# Mutating a minibinder against an Oscillatoriales four helix bundle protein

The target is a four helix bundle protein from Oscillatoriales.

Target sequence: IILKGRGARDEGLLILPLYYFGGFMETFEDLKVWQKSMLVAKSVYELTQQFPQRHHYTLGQQLERASISVPSNIAEGYGRNTTADYIRFLSIARGSVNEIITQLMLTEMMGINKVDLKPLIEQCYEVRRMLNSMISTLERKIR

Starting binder sequence: MSSKEKIIELMKELAKKSLDEAKQVLVSFGKVLEKQGEFPEEAKEAFSEVLKIYEEYKKKEEQ

The predicted pose of the binder on its target:
Amino acid sequence: IILKGRGARDEGLLILPLYYFGGFMETFEDLKVWQKSMLVAKSVYELTQQFPQRHHYTLGQQLERASISVPSNIAEGYGRNTTADYIRFLSIARGSVNEIITQLMLTEMMGINKVDLKPLIEQCYEVRRMLNSMISTLERKIR
Amino acid sequence: MSSKEKIIELMKELAKKSLDEAKQVLVSFGKVLEKQGEFPEEAKEAFSEVLKIYEEYKKKEEQ
Repeated sequence: IILKGRGARDEGLLILPLYYFGGFMETFEDLKVWQKSMLVAKSVYELTQQFPQRHHYTLGQQLERASISVPSNIAEGYGRNTTADYIRFLSIARGSVNEIITQLMLTEMMGINKVDLKPLIEQCYEVRRMLNSMISTLERKIR
Repeated sequence: MSSKEKIIELMKELAKKSLDEAKQVLVSFGKVLEKQGEFPEEAKEAFSEVLKIYEEYKKKEEQ
């Protein structure tokens, strides 16, 4: 898995990132934001498994849906042919992160789960910051 | 900070930077309230504040 024409592939210890990863830069699974959003989805699933049954099919399902939507939209945008489409799907993913944060704060207000949600909320904010950075970078490319 | 205070702070931050994201928070909050039907007073108070903040910033942008 060697990418042709990608710069200095045999110049001492310095190898272009694409050569280090052998084309792994060509899949959404290599994106840190995707990886972290999958961790958020896992954490949300673990949380909602603890919900009382009366909340599982309302707030719980909303949380699970929103959490799956984040990595799904990141992956969808990555496969798009234009930068504008990529930005569009990343913006949808960011909206889903805002939904998760809102729903986690509501979970706390309702007293459904008294487990400290600060770590999970911080994971959501981290993903949101990464999405903001990516969107900003891409927006500069189409100006 | 209480959860009420946290969501109010989130709305203030978002409304300053992006009304679209602020609207996403407002809509998500409203959807949960609609489906659950019953909420503690704290949650109803938080929604009232979040809505007020959103409307204030929306009005400023429309000038």

All structures and binding outcomes here are predicted by computer, not measured in a laboratory.

## Round 1

Problem: Binder K6, in helix 1, lies against target M105 and forms a salt bridge with E108. Binder V25, in helix 2, grazes target N98 and T102. What do K6->N and V25->I do together?

Solution: The variant greatly underperforms the starting sequence in silico, so the start remains the working design. No reliable binding pose emerges. The lost charge or the added bulk could be responsible.

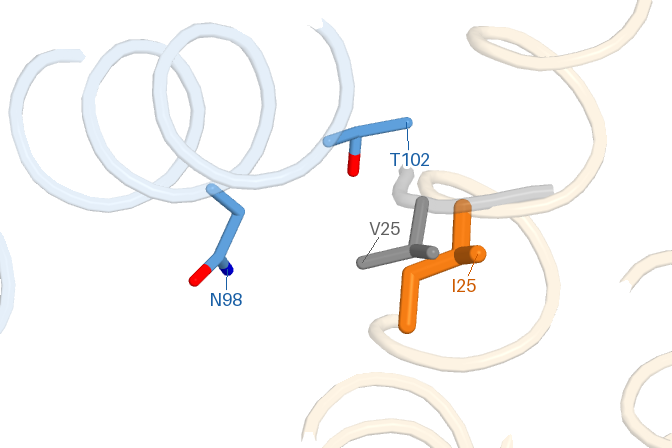
V25->I is overlaid on the earlier pose, with the old side chain gray, the new one orange, and target N98 and T102 blue. Throughout, dashed lines are the polar contacts of just the one model drawn; a bond that most other predictions lack is treated as absent in the text.

## Round 2

Problem: What happens with V25->Y alone, at the binder valine that skims target N98 and T102?

Solution: It underperforms in silico by a wide margin and cannot be placed with confidence. The space probably cannot hold an aromatic ring.

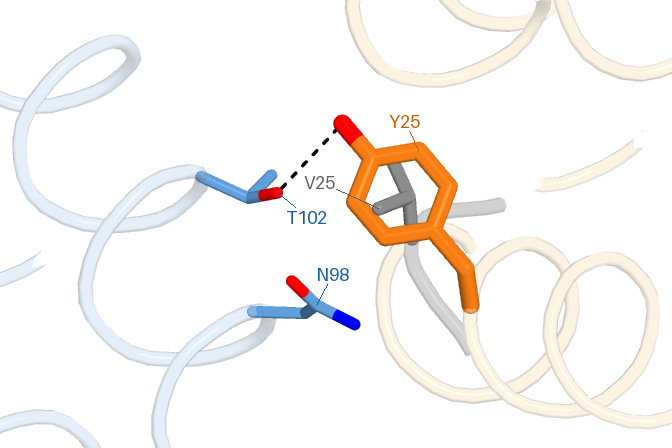
V25->Y is shown beside target N98 and T102.

## Round 3

Problem: Binder S3, in helix 1, hydrogen-bonds to target E108 and touches M109. Binder E21, in helix 2, forms salt bridges with target R94 and R128 and a hydrogen bond with N98. How do S3->N and E21->Y fare?

Solution: The pair heavily underperforms in silico, leaving the binding mode uncertain. Removing a negative charge beside the arginines is a plausible cause, though neither mutation is tested alone.

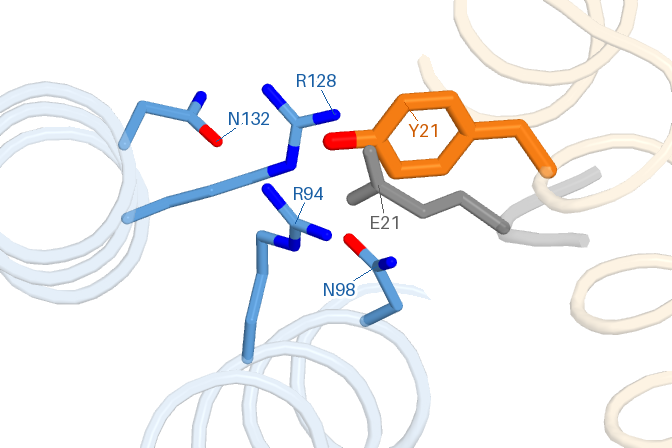
E21->Y is overlaid on the earlier pose near target R94, N98, R128 and N132.

## Round 4

Problem: Binder E13, in helix 1, brushes target R128, while binder loop residue F39 rests on target M110. What follows from E13->S and F39->E?

Solution: In silico, this variant underperforms badly and finds no dependable pose. A charged glutamate may be a poor substitute for phenylalanine against methionine, but E13->S could also contribute.

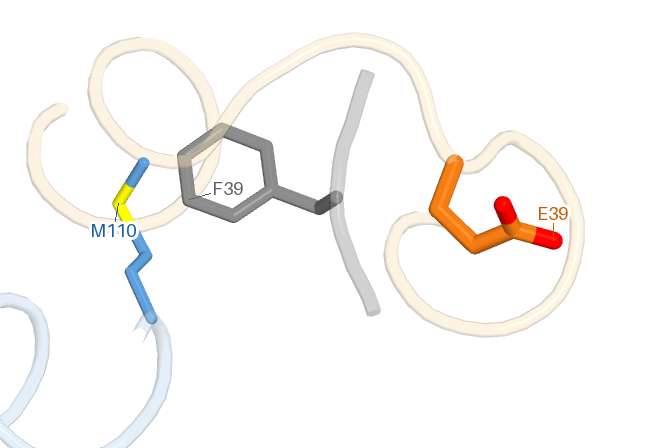
F39->E is overlaid on the earlier pose beside target M110.

## Round 5

Problem: Binder L14, in helix 1, lightly touches target N98 and R128, and binder K35, in helix 2, just reaches target Q62. What comes of L14->V and K35->V?

Solution: They underperform sharply in silico, with no trustworthy complex. The faint original contacts do not explain this, though valine's branching near the backbone may unsettle the helices.

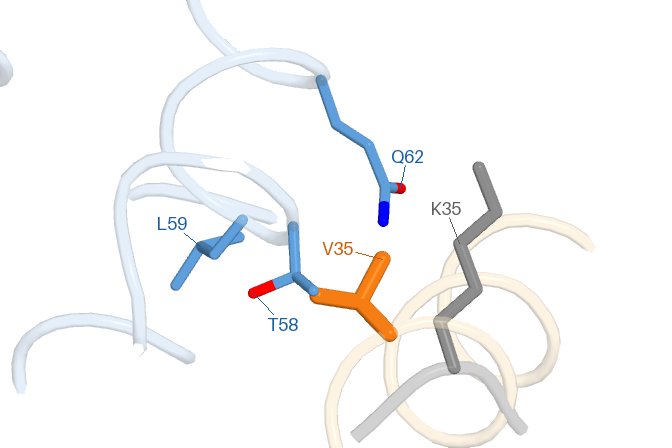
K35->V is overlaid on the earlier pose near target T58, L59 and Q62.

## Round 6

Problem: Binder K6 meets target M105 and E108, and binder A46, in helix 3, sits against target M109. What is the effect of K6->I with A46->F?

Solution: The combination greatly underperforms in silico, and its placement is unresolved. Isoleucine cannot form the salt bridge, and phenylalanine may crowd M109; either could matter.

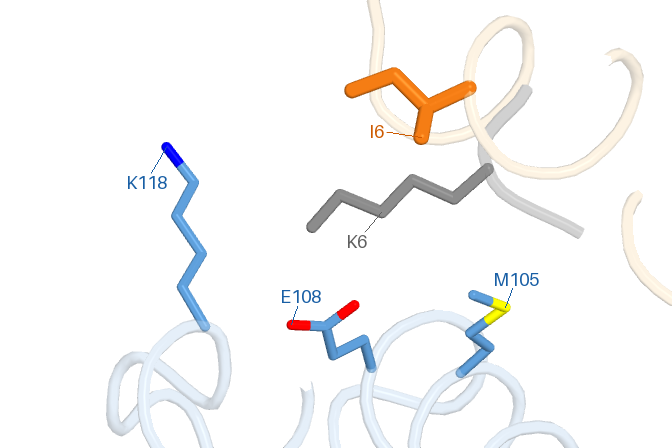
K6->I is overlaid on the earlier pose near target M105, E108 and K118.

## Round 7

Problem: In binder helix 2, Q24 hydrogen-bonds to target N98 and K31 grazes target Q62. How do Q24->N and K31->F compare with the working design?

Solution: They roughly match it in silico and are not kept. F31 leans on target Q62, while the shorter N24 loses the hydrogen bond and only skims E99. Gain and loss may cancel.

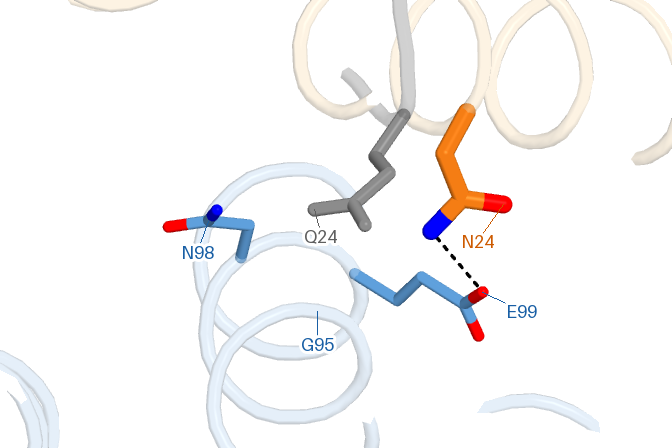
Q24->N is shown with target G95, N98 and E99.

## Round 8

Problem: Binder Q36, in the loop after helix 2, hydrogen-bonds to target H55 and T58 and touches M110. What does Q36->Y do?

Solution: It outperforms the working design in silico by a large margin and is carried forward. Y36 keeps those hydrogen bonds and packs against target H55, T58, L59 and M110. Its ring probably fills this partly hydrophobic site more fully, outweighing salt bridges lost elsewhere, from binder K6 to target E108 and binder E21 to target R128.

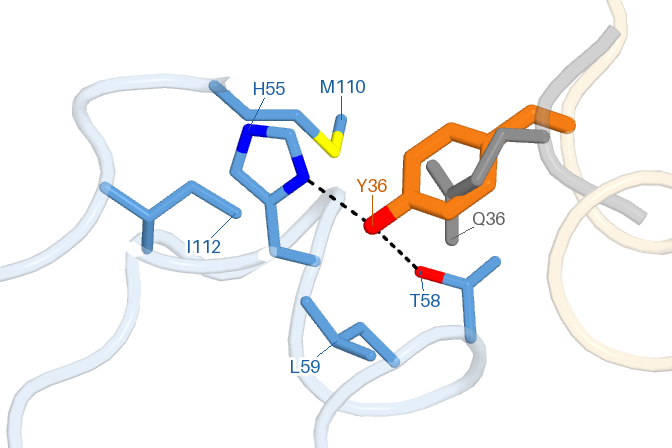
Q36->Y is shown among target H55, T58, L59, M110 and I112.

## Round 9

Problem: Binder I7, in helix 1, now contacts target M105 and L106, and binder K35 lies along target T58 and Q62. What results from I7->L and K35->A?

Solution: The variant underperforms in silico and is set aside. L7 touches target T102, M105 and M109 but leaves L106, and A35 retains only T58. Either change in packing might account for the decline.

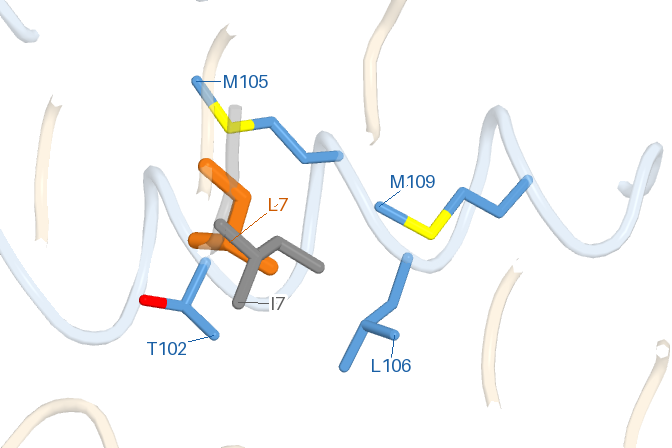
I7->L is shown with target T102, M105, L106 and M109.

## Round 10

Problem: Binder Q24 now rests on target G95 and E99 and hydrogen-bonds to S96 and E99. How does Q24->G fare?

Solution: Glycine underperforms glutamine in silico. It makes no lasting target contact, so the missing hydrogen bonds are a likely cause, perhaps along with a more flexible helix.

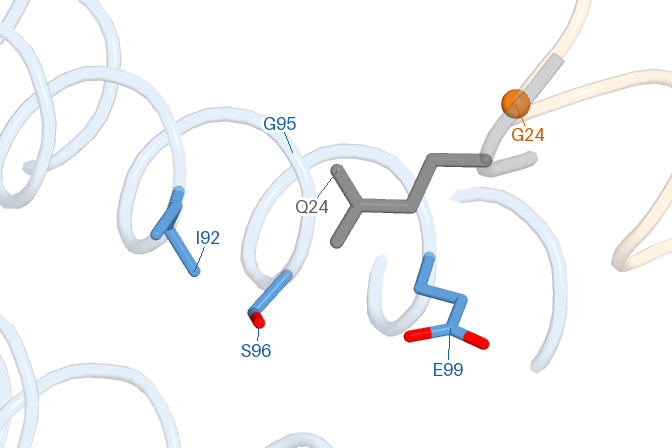
Q24->G is shown with target I92, G95, S96 and E99.

## Round 11

Problem: Binder S3 hydrogen-bonds to target E108 and touches M109, while binder V25 now nestles against target N98, E99 and T102. What about S3->D with V25->I?

Solution: Together they underperform severely in silico, yielding no credible pose. Aspartate may repel E108. Every variant that enlarges V25 also fares poorly, which suggests a tight space, although V25->I is never isolated.

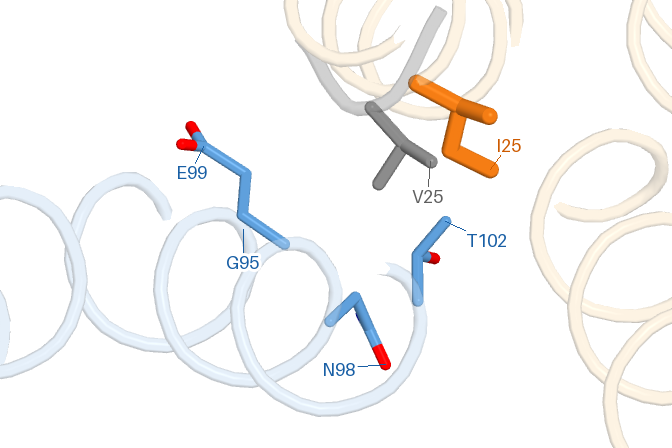
V25->I is overlaid on the earlier pose near target G95, N98, E99 and T102.

## Round 12

Problem: Binder L10, in helix 1, brushes target N98, I101, T102 and R128. Binder F29, in helix 2, presses on target L106. What do L10->V and F29->M bring?

Solution: In silico, they greatly underperform the working design. V10 contacts target N98, and M29 reaches T102 and L106, so direct packing offers little explanation. Elsewhere, binder K17 approaches target R94, and their like charges may repel.

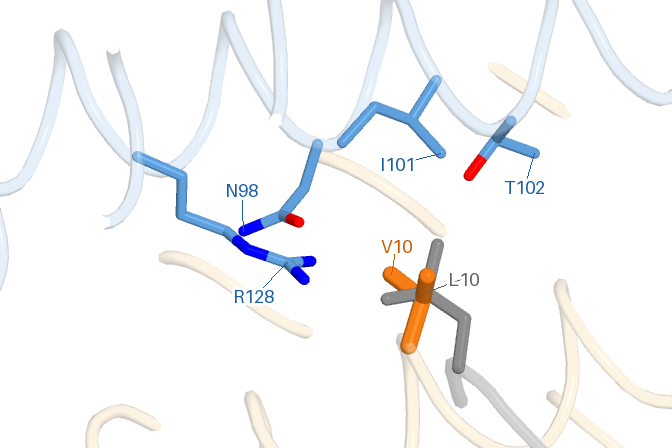
L10->V is shown with target N98, I101, T102 and R128.

## Round 13

Problem: Binder L10 makes only glancing contacts around target N98, and binder E42, in helix 3, lies on target M109. What happens with L10->S and E42->F?

Solution: This pair underperforms by a wide margin in silico. The binder shifts, with S10 against target M105 and F42 against M109 and M110, and binder S3 loses its contacts. Both variants that shrink L10 do badly, hinting that leucine supports the binder's fold, but each carries a second mutation.

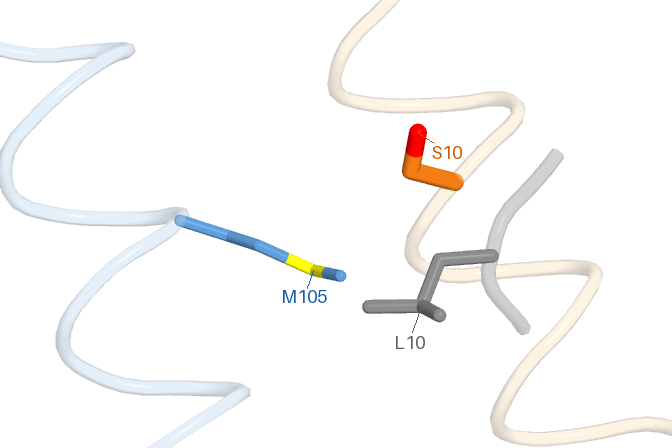
L10->S is shown near target M105, with the old binder overlaid on the new pose.

## Round 14

Problem: Binder S28, in helix 2, hydrogen-bonds to target E99 and Q103. What does the extra methyl group of S28->T do?

Solution: Threonine underperforms serine in silico. It packs against target E99, T102 and Q103 but makes neither hydrogen bond. The methyl probably keeps the hydroxyl from facing its polar partners.

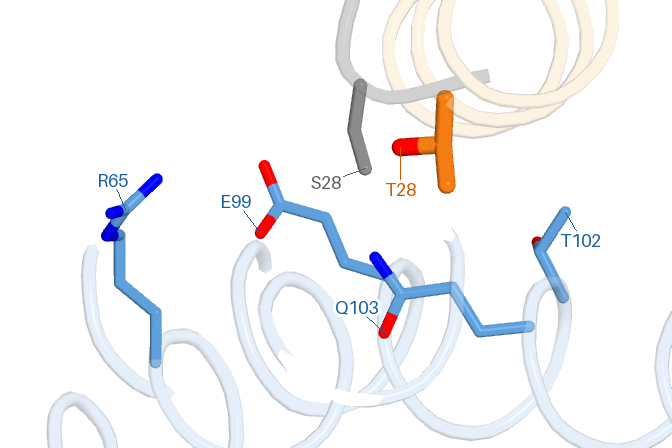
S28->T is shown with target R65, E99, T102 and Q103.

## Round 15

Problem: Binder S3 engages target E108 and M109, and binder K35 contacts target T58 and Q62. How do S3->N and K35->A fare together?

Solution: They outperform the working design in silico, and both are adopted. N3 keeps serine's contacts, adds packing on target M105 and hydrogen-bonds to its backbone. A35 still touches target T58. The amide's longer reach may help, as may alanine's preference for helices. Each mutation also appears in an earlier losing pair, so such a loss need not condemn both members.

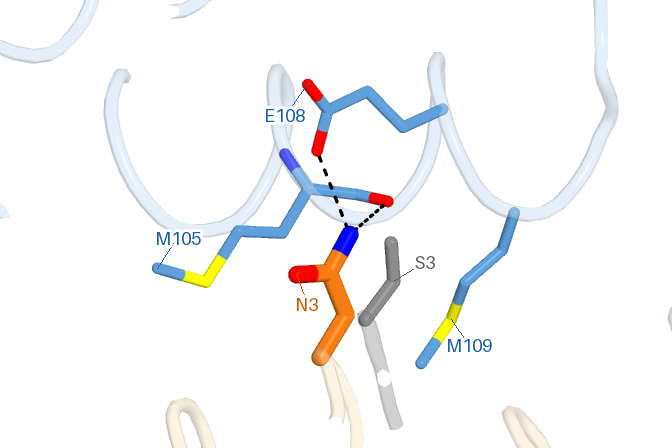
S3->N is shown with target M105, E108 and M109.

## Round 16

Problem: Binder A46 now has no persistent contact with the target. What does A46->L change?

Solution: The result is about level in silico, and alanine stays. L46 reaches target M109, possibly offset by lost packing of binder F29 on target T102 and binder V32 on target L106.

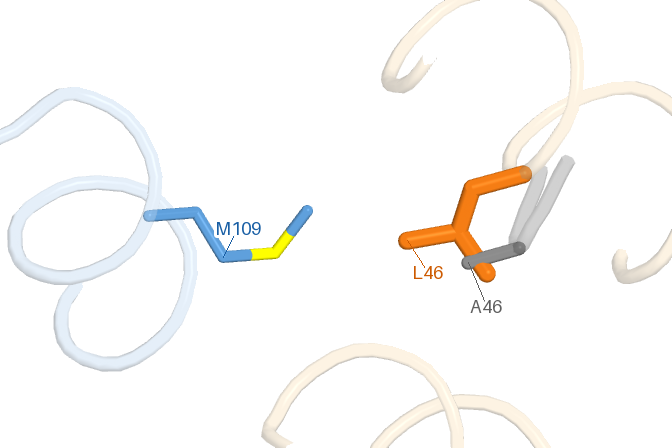
A46->L is shown beside target M109.

## Round 17

Problem: Binder A43, in helix 3, just grazes target L106 and M109. What follows from A43->V?

Solution: It heavily underperforms in silico. V43 sits against target M109, but binder N3 loses its hold on M105 and binder L10 leaves N98. The extra bulk may nudge the helices out of alignment.

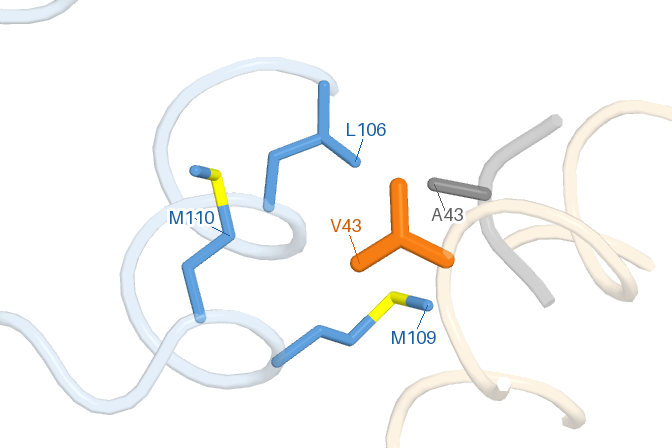
A43->V is shown with target L106, M109 and M110.

## Round 18

Problem: Binder S18, in the loop after helix 1, has no stable target contact. Binder V32, in helix 2, touches target L59, Q62 and L106. What do S18->H and V32->I do?

Solution: In silico the pair outperforms the working design and replaces it. H18 lies against target R94 and hydrogen-bonds to it, while I32 keeps L59 and Q62 and trades L106 for Q103. The new loop contact, the larger hydrophobic side chain or both may be responsible.

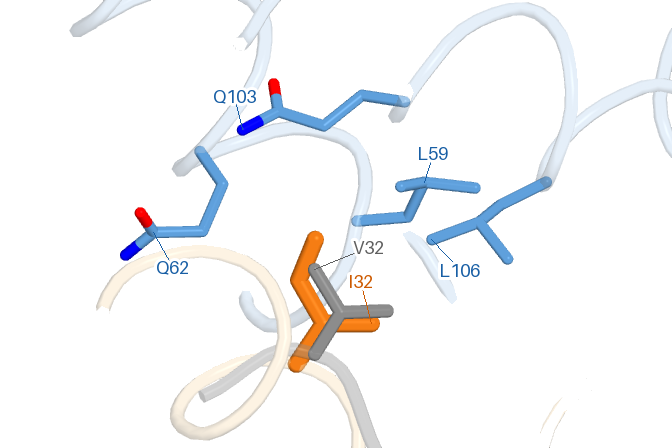
V32->I is shown with target L59, Q62, Q103 and L106.

## Round 19

Problem: Binder E42 rests on target M109. What is the effect of shortening it with E42->D?

Solution: The two designs perform about equally in silico, so glutamate stays. D42 keeps the charge and the M109 contact, which probably explains the tie.

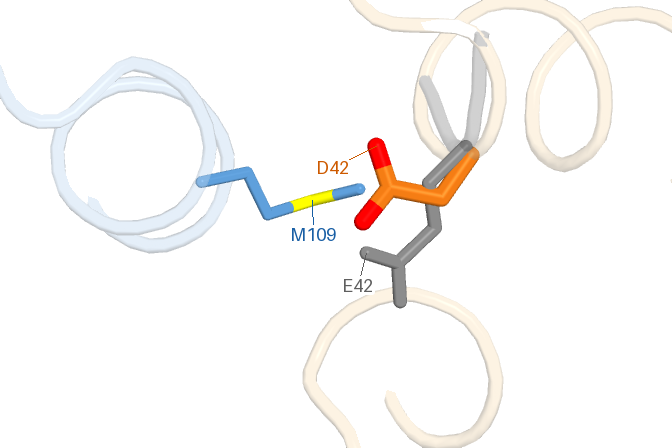
E42->D is shown beside target M109.

## What the predictions favor

The best design carries S3->N, S18->H, V32->I, K35->A and Q36->Y. It greatly outperforms the start in silico, with a confidently predicted interface.

Final binder sequence: MSNKEKIIELMKELAKKHLDEAKQVLVSFGKILEAYGEFPEEAKEAFSEVLKIYEEYKKKEEQ

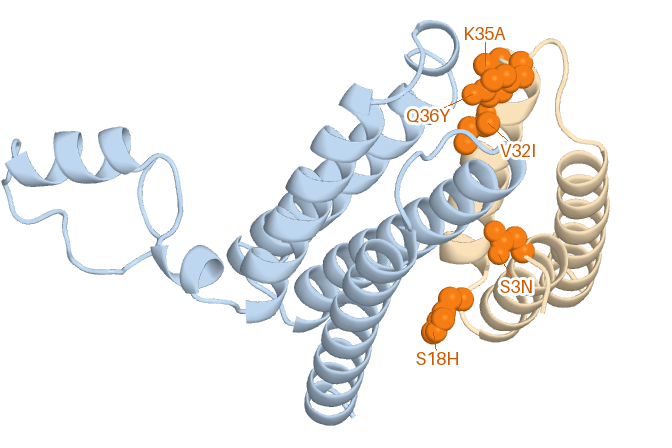
The final complex shows the target in pale blue and the binder in pale orange, with side chains that differ from the start as orange spheres.

The clearest predicted gain comes from tyrosine at binder position 36, which combines hydrogen bonds to target H55 and T58 with packing on L59 and M110. Hydrophobic binder residues I7, F29, I32 and F39 cover the target's nonpolar stretch of L59, M105, L106 and M110.

For the target's polar surface, the predictions favor glutamine at binder position 24, reaching S96 and E99, and serine at 28, bonding to E99 and Q103. Paired mutations give less direct support for an acid at 21 and histidine at 18, both facing target R94, and for a neutral amide at 3, near target M105 and E108.

The predictions argue against enlarging binder V25 or A43, removing the Q24 side chain, or branching S28. More tentatively, they disfavor shrinking L10 or placing acids at positions 3 and 39. Extra packing on target M109 from helix 3 brings no predicted gain.